Researcher: The target is a ParB/Sulfiredoxin domain-containing protein from Gammaproteobacteria, possibly a single domain of it: MSPQDLKPNEEVIPERVEWLQQKVLHEQIWRVPITVDRLSGSIMDGHHRHLVACRLGLAKVPCILLDYDEVEFISTHPSRALTPKCVIEHAQAGQRLPAKSTRHQFVRPLPNCNISLKLLIDNSYQLDYHALRI

The starting design is a 71-residue minibinder: GSKLVEVKGVKFRLERDKKGNYHLTVVIGGEEMEYFVDSEEELEEAVRTVAQNADKWSDEELINALTNRYL

Predicted starting complex, target first:
């Protein structure tokens, strides 16, 4: 997916973004796909990765499309019991929750993709994770 | 200073840098990974993940779980 198709809903930690950007540039590999709500484009996990992709000007970013009924959603907001609906509404409105307001857990670990950064810069490549689309 | 933990053959090292940020190093099956984390509680969460799942997940699955959480 293009980074512009994803809708953030949570603030990022700036020092973590800087660290992650340097790591990605040094390794030249994108290791972890961003998890995204299929219908809304709202980010589940990967807000820091998303901002790095935008800063690097990537044409595409690896994503896993999920529905919230496939995911254990945990509100970690200090004063509110958030729901997936609230999170999606923030994403659709261009609003951001405080950093670390949500956590998502999966029954089994999602696979790393380990894609060369060169493929994400060059829009001529297709990225298809059949196992990750289920 | 650093904090060192070992569970189920997995080694963890939590270090604080000059700016006060935390870095978590994890060694699984000879692979070393470094993550930026924002609190000592992240070490506790990482240790719990390994303790609960190391007997039923492969090293690759453990690596994927930690990488998915911290990257």
């Amino acid at each position: 997916m293009s980074p512009q198709d994803l809708k953030p809903n949570e603030e990022v930690i700036p020092e973590r973004v800087e660290w992650l950007q340097q790591k990605v540039l040094h390794e030249q590999i994108w290791r972890v796909p961003i998890t995204v709500d299929r219908l809304s484009g709202s980010i589940m996990d990967g807000h820091h990765r998303h901002l790095v992709a935008c800063r690097l000007g990537l044409a595409k970013v690896p994503c896993i499309l999920l529905d919230y009924d496939e995911v254990e959603f945990i509100s970690t907001h200090p004063s509110r019991a958030l729901t997936p609906k609230c999170v999606i509404e923030h994403a659709q409105a261009g609003q951001r929750l405080p950093a670390k307001s949500t956590r998502h857990q999966f029954v089994r670990p999602l696979p790393n993709c380990n894609i060369s950064l060169k493929l994400l810069i060059d829009n001529s490549y297709q990225l298809d994770y059949h196992a990750l689309r289920i | 200073g650093s904090k060192l933990v070992e569970v189920k053959g997995v080694k963890f090292r939590l270090e604080r840098d000059k700016k006060g940020n935390y870095h978590l190093t994890v060694v699984i099956g000879g692979e070393e990974m470094e993550y930026f984390v924002d609190s000592e509680e992240e070490l506790e969460e990482a240790v719990r993940t390994v303790a609960q799942n190391a007997d039923k997940w492969s090293d690759e699955e453990l690596i994927n779980a930690l990488t998915n959480r911290y990257l």

Where do they meet?

Modeller: The target offers a helical patch around Arg16, Trp19, Leu20 and Lys23, along with Val32, Arg49 and a stretch from Lys100 to Asn112. The binder faces these with its fourth strand, two helices and nearby loops. All structures and binding effects here are computed, and however plausible, none is measured.

Researcher: The first candidate is F36E. Binder Phe36, on the fourth strand, rests against target Glu15, Arg16 and Trp19.

Modeller: It is predicted to be deleterious. No reliable binding pose emerges, perhaps because glutamate puts a charge where a ring covered the target's tryptophan.

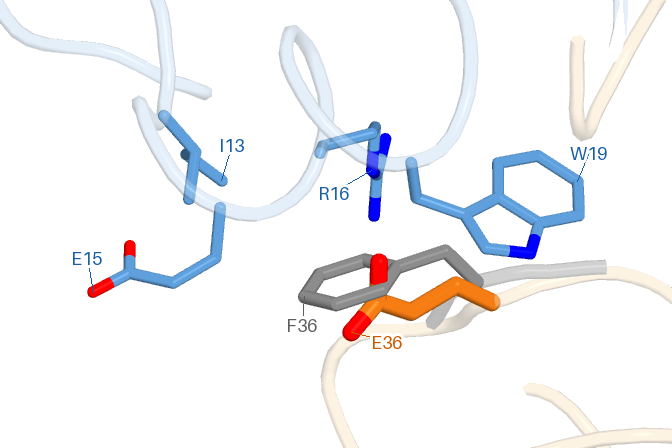
F36E near target Ile13, Glu15, Arg16 and Trp19, with the old side chain gray, the new orange and target residues blue. The close-ups each come from a single predicted structure, whose polar contacts are dashed; the discussion ignores those that don't recur across predictions.

Researcher: What about the opposite charge against those three residues, F36R?

Modeller: Arginine underperforms in silico, again without a dependable pose. Neither charge seems to replace the ring's packing.

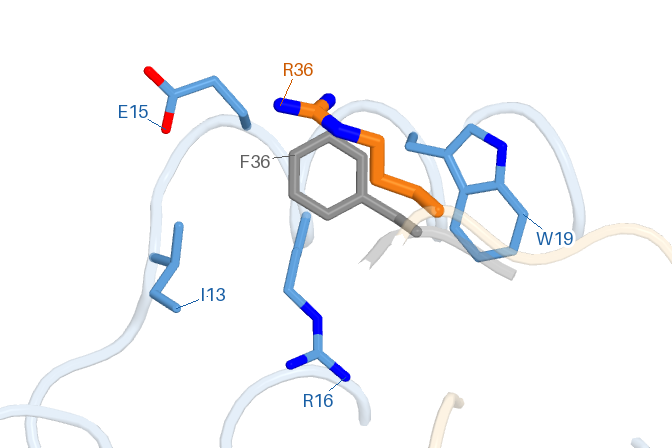
F36R beside target Ile13, Glu15, Arg16 and Trp19.

Researcher: On the same strand, binder Glu34 only grazes target Trp19 and Lys23. How does E34F fare?

Modeller: It is computed to be unfavorable. The ring does settle against Trp19, and binder Asn68 now packs against target Leu110, so the contacts leave the loss unexplained.

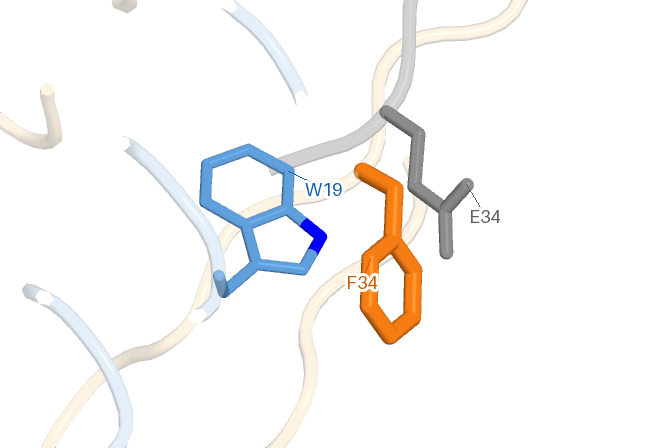
E34F with target Trp19.

Researcher: E45R reverses a charge in the binder's first helix, where Glu45 forms a salt bridge with target Arg103.

Modeller: That is predicted to be neutral, so the baseline stays. The two arginines pack together despite their like charges. Binder Asp38 gains a bridge to target Arg16, while binder Glu42 loses one to target Lys100. The Arg103 bridge appears dispensable.

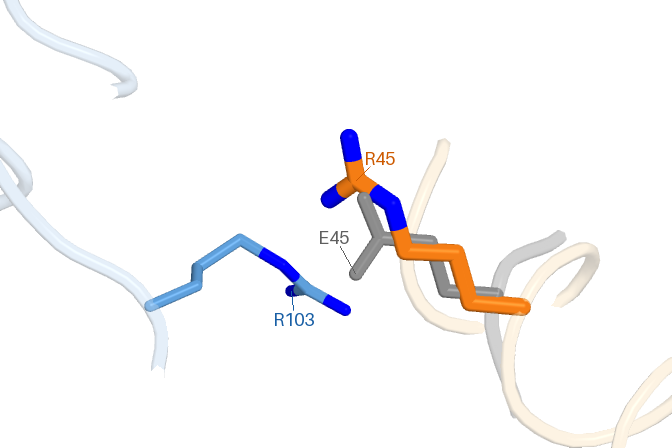
E45R with target Arg103.

Researcher: And F36Q, an uncharged amide in place of the ring lying on target Glu15, Arg16 and Trp19?

Modeller: This candidate is predicted to bind more weakly. Glutamine hydrogen-bonds to Glu15's backbone and touches Trp19, but probably cannot match a broad, nonpolar face.

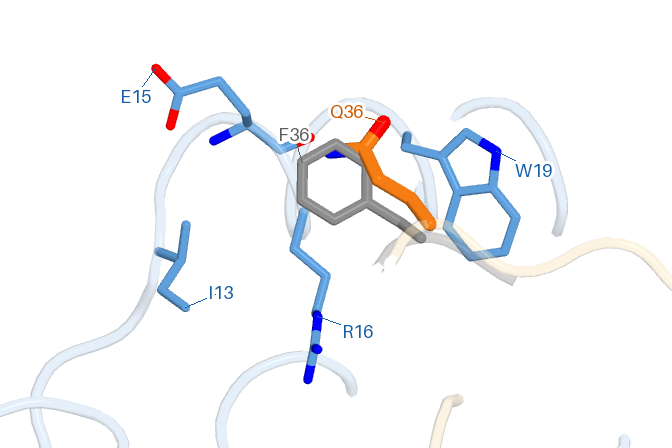
F36Q among target Ile13, Glu15, Arg16 and Trp19.

Researcher: In the binder's second helix, Asn68 hydrogen-bonds to the backbone of target Leu110. What does N68A do?

Modeller: Predicted binding hardly changes, and the mutation is not kept. Alanine cannot make that side-chain bond, but its backbone bonds to target Arg49, and binder Arg69's backbone to target Arg16, which may compensate.

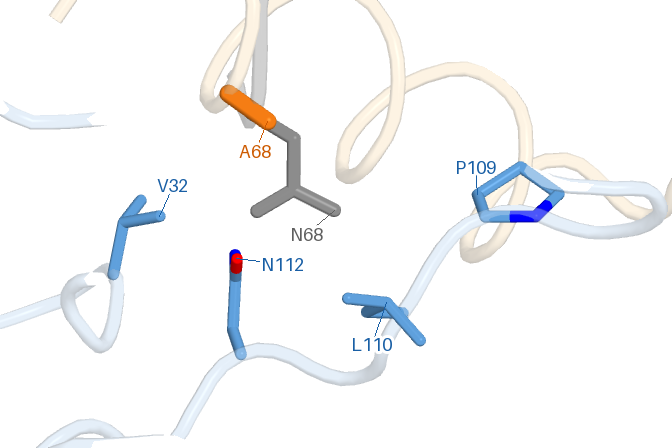
N68A near target Val32, Pro109, Leu110 and Asn112.

Researcher: D38E lengthens a binder loop residue that packs against target Lys100 and pairs with its charge.

Modeller: The computed effect is neutral, leaving Asp38 in place. Glutamate keeps the salt bridge and touches target Ile13, so either acid seems to serve.

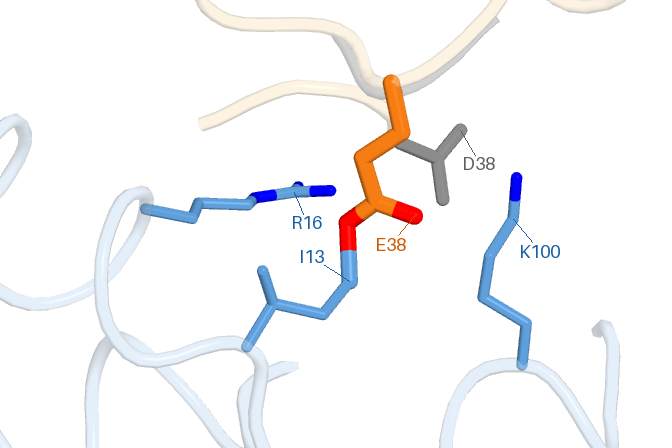
D38E with target Ile13, Arg16 and Lys100.

Researcher: F36I puts a different hydrophobic side chain where the ring meets target Glu15, Arg16 and Trp19.

Modeller: It is predicted to weaken binding, and no convincing pose forms. Hydrophobicity alone looks insufficient, since a branched side chain lacks the ring's flat shape.

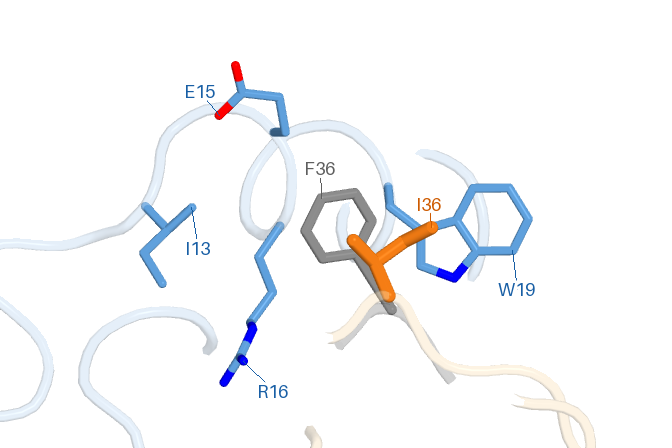
F36I beside target Ile13, Glu15, Arg16 and Trp19.

Researcher: Binder Ala65, in the second helix, sits against target Pro109. How about A65R?

Modeller: It matches the baseline in silico and is not adopted. Arginine keeps the proline contact and hydrogen-bonds to the backbone of target Phe106. There seems to be room, but little reward for filling it.

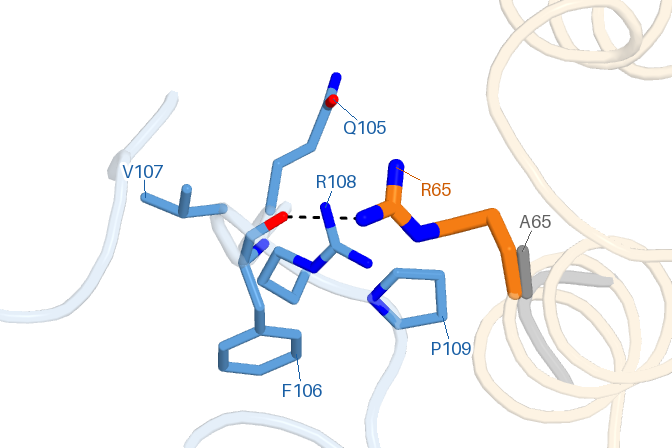
A65R along target Gln105 to Pro109.

Researcher: One candidate combines F36Y and D38L, changing both the ring on target Glu15, Arg16 and Trp19 and the acid paired with target Lys100.

Modeller: The pair is computed to be unfavorable. The binder shifts, leaving Tyr36 without a lasting contact and Leu38 just brushing target Arg16. Neighboring strand residues find new partners, but binder Leu71 slips off target Lys23 and Arg31. Neither mutation can be blamed alone.

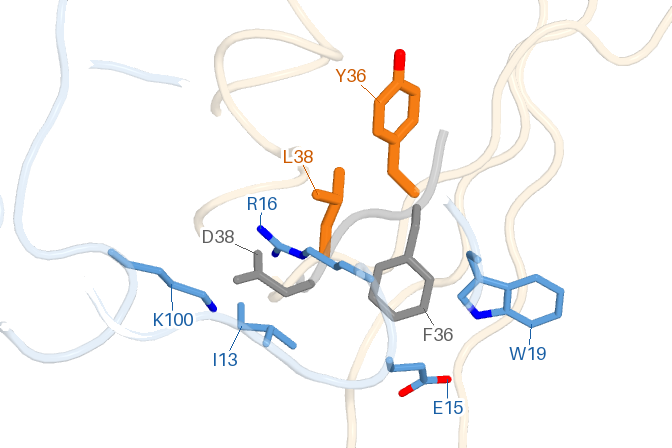
F36Y and D38L near target Ile13, Glu15, Arg16, Trp19 and Lys100.

Researcher: Binder Tyr70, in the second helix, bonds to target Arg16 through its backbone. What happens with Y70Q?

Modeller: Binding is predicted to weaken. The backbone bond survives and binder Asp38 and Glu42 gain bridges to Arg16, but binder Leu71 loses target Arg31. The tyrosine may help position the binder's tail.

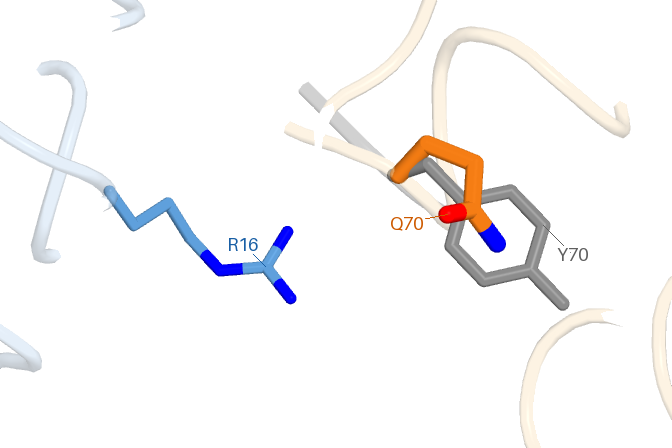
Y70Q with target Arg16.

Researcher: T67S and N68V come together in that helix. Thr67 leans on target Val32, and Asn68 bonds to the backbone of target Leu110.

Modeller: This candidate outperforms in silico and becomes the baseline. Ser67 only skims target Val32 and Arg49, while Val68 packs against Val32 and Leu110 and bonds to Arg49 through its backbone. Binder Asn64 takes over the Leu110 bond, although binder Glu61 and Ala65 lose target Arg108 and Pro109, respectively. This comparison cannot say which mutation helps.

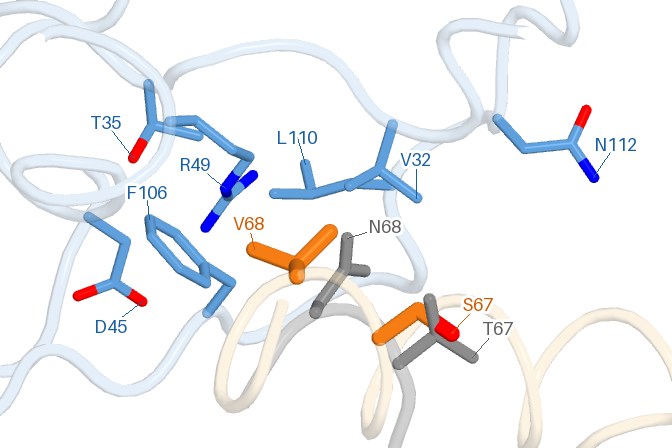
T67S and N68V near target Val32, Asp45, Arg49, Leu110 and Asn112.

Researcher: With binder Ser67 in light contact with target Val32 and Arg49, what does S67F do?

Modeller: It is predicted to be strongly deleterious, with no trustworthy pose. The ring is probably too bulky for this spot.

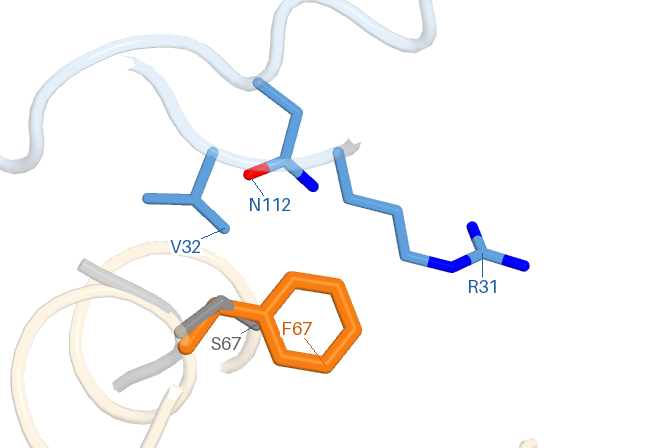
S67F near target Arg31, Val32 and Asn112.

Researcher: In this baseline, binder Glu45 simply packs against target Arg103. And E45I?

Modeller: Its predicted effect is neutral, so glutamate stays. Isoleucine also packs against Arg103, and binder Val68 picks up target Phe106. As with arginine, charge seems to matter little here.

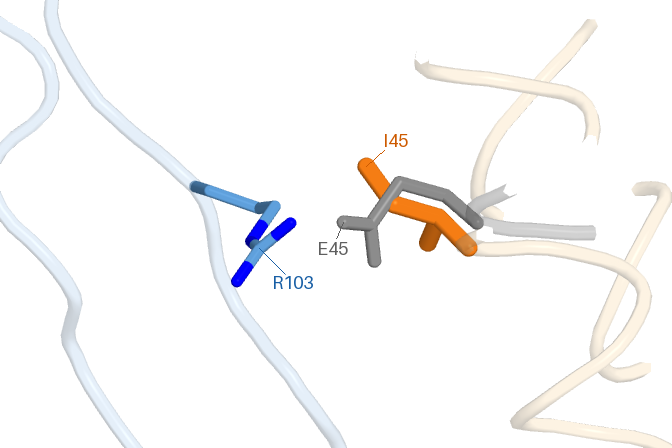
E45I with target Arg103.

Researcher: V68N restores the binder's asparagine, replacing a valine that touches target Val32 and Leu110 and bonds by its backbone to target Arg49.

Modeller: It is predicted to strengthen binding and is carried forward. Asn68 keeps that backbone bond and adds side-chain hydrogen bonds to target Asp45 and Arg49, which may suit those charged neighbors better than valine does. The contacts with target Arg108 and Pro109 return. Only T67S now differs from the start, so serine apparently drove the earlier gain.

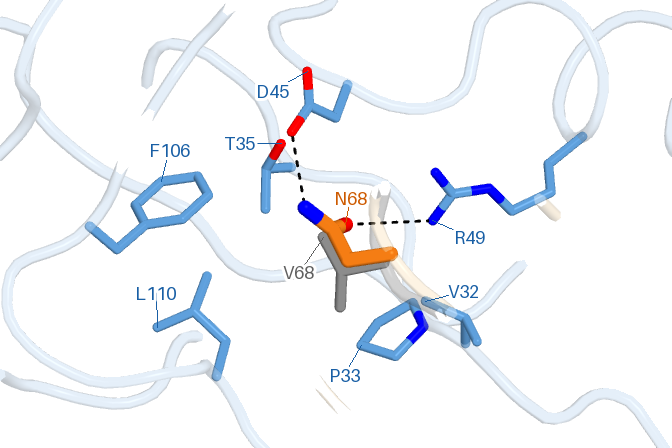
V68N among target Val32, Asp45, Arg49, Phe106 and Leu110.

Researcher: The binder's terminal Leu71 nestles among target Trp19, Leu20, Lys23 and Val32, its backbone bonded to target Arg16 and Arg49. What about L71D?

Modeller: The candidate is predicted to bind more weakly. Aspartate bridges to Lys23 and still touches Val32, but loses Trp19, Leu20 and both backbone bonds. One charge pair seems a poor trade for filling a largely hydrophobic pocket.

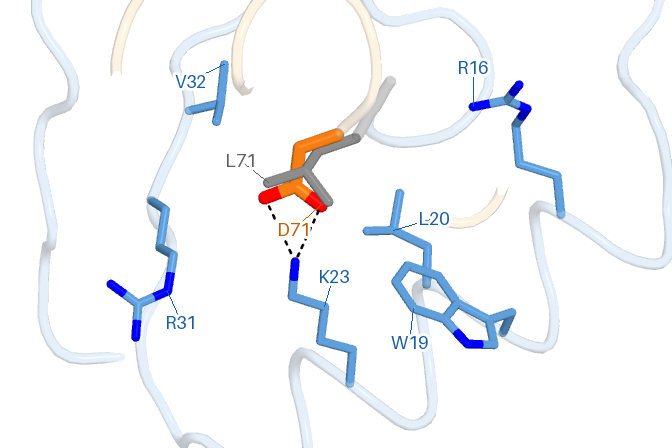
L71D with target Arg16, Trp19, Leu20, Lys23, Arg31 and Val32.

Researcher: Q52E changes a residue in the binder's first helix that has no persistent target contact.

Modeller: It is computed to be neutral and is not retained. Glutamate makes no lasting contact either, probably lying too far away to matter.

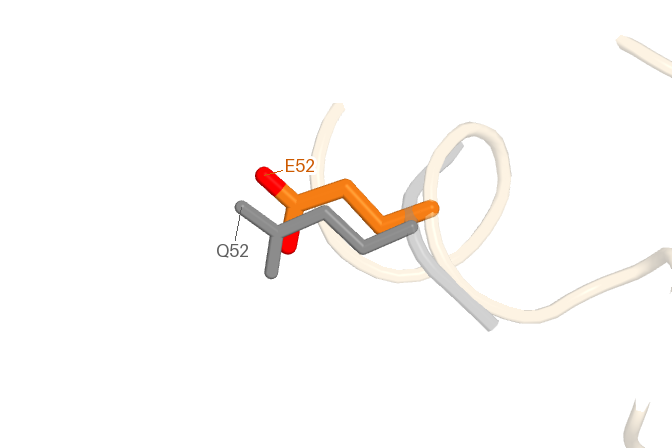
Q52E, with no target residue close enough to draw.

Researcher: Binder Ser67 now lightly touches target Val32 and Asn112. How does S67N compare?

Modeller: It is predicted to be beneficial and becomes the baseline. Asn67 hydrogen-bonds to Asn112, as binder Asn64 gives up that bond. Binder Asn68 trades target Asp45 for the backbone of target Leu110, and binder Lys56 and Trp57 engage target Arg108. The amide plausibly offers more reach than serine without phenylalanine's bulk.

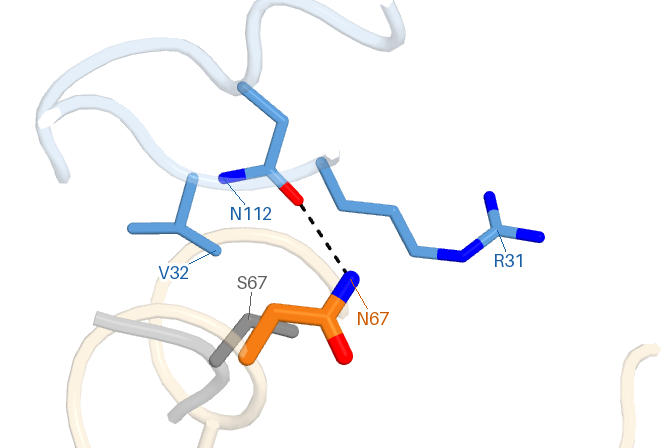
S67N near target Arg31, Val32 and Asn112.

Researcher: What about K56W with L71Y? Binder Lys56, in a loop, bonds by its backbone to target Arg108, and Leu71 fills the pocket beside target Trp19.

Modeller: Together they underperform by a wide margin in silico. Trp56 holds no stable contact, and binder Trp57 loses Arg108. Tyr71 touches target Leu20, Lys23, Arg31 and Val32, but loses Trp19 and both backbone bonds. Either larger side chain could be responsible.

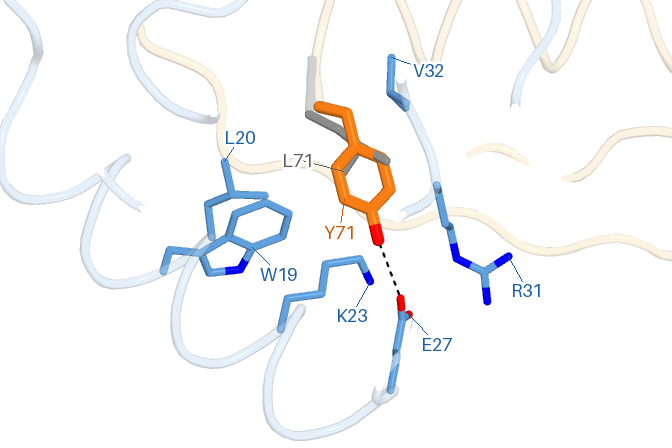
L71Y with target Trp19, Leu20, Lys23, Glu27, Arg31 and Val32.

Researcher: Which design comes out best?

Modeller: The one differing from the start only by T67N. It far outperforms the start in silico, with a confidently modelled interface: GSKLVEVKGVKFRLERDKKGNYHLTVVIGGEEMEYFVDSEEELEEAVRTVAQNADKWSDEELINALNNRYL

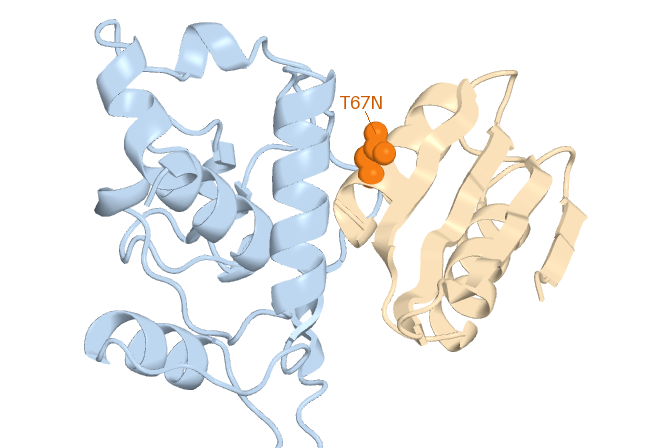
The final complex, target pale blue and binder pale orange, with the changed side chain as orange spheres.

Researcher: So what does this target want from a binder?

Modeller: The predictions favor two hydrophobic anchors: phenylalanine at binder position 36, against target Glu15, Arg16 and Trp19, and leucine at 71, in the pocket between target Trp19 and Val32. Tyrosine at 70 seems to support the second. Asparagines at binder positions 67 and 68 supply hydrogen bonds to target Asn112 and the Leu110 backbone. Either acid at binder position 38 suits target Lys100, while binder positions 45, 52 and 65 tolerate the changes tried. The predictions argue against replacing Phe36, putting aspartate at 71 or valine at 68, and adding phenylalanine at 34 or, especially, 67.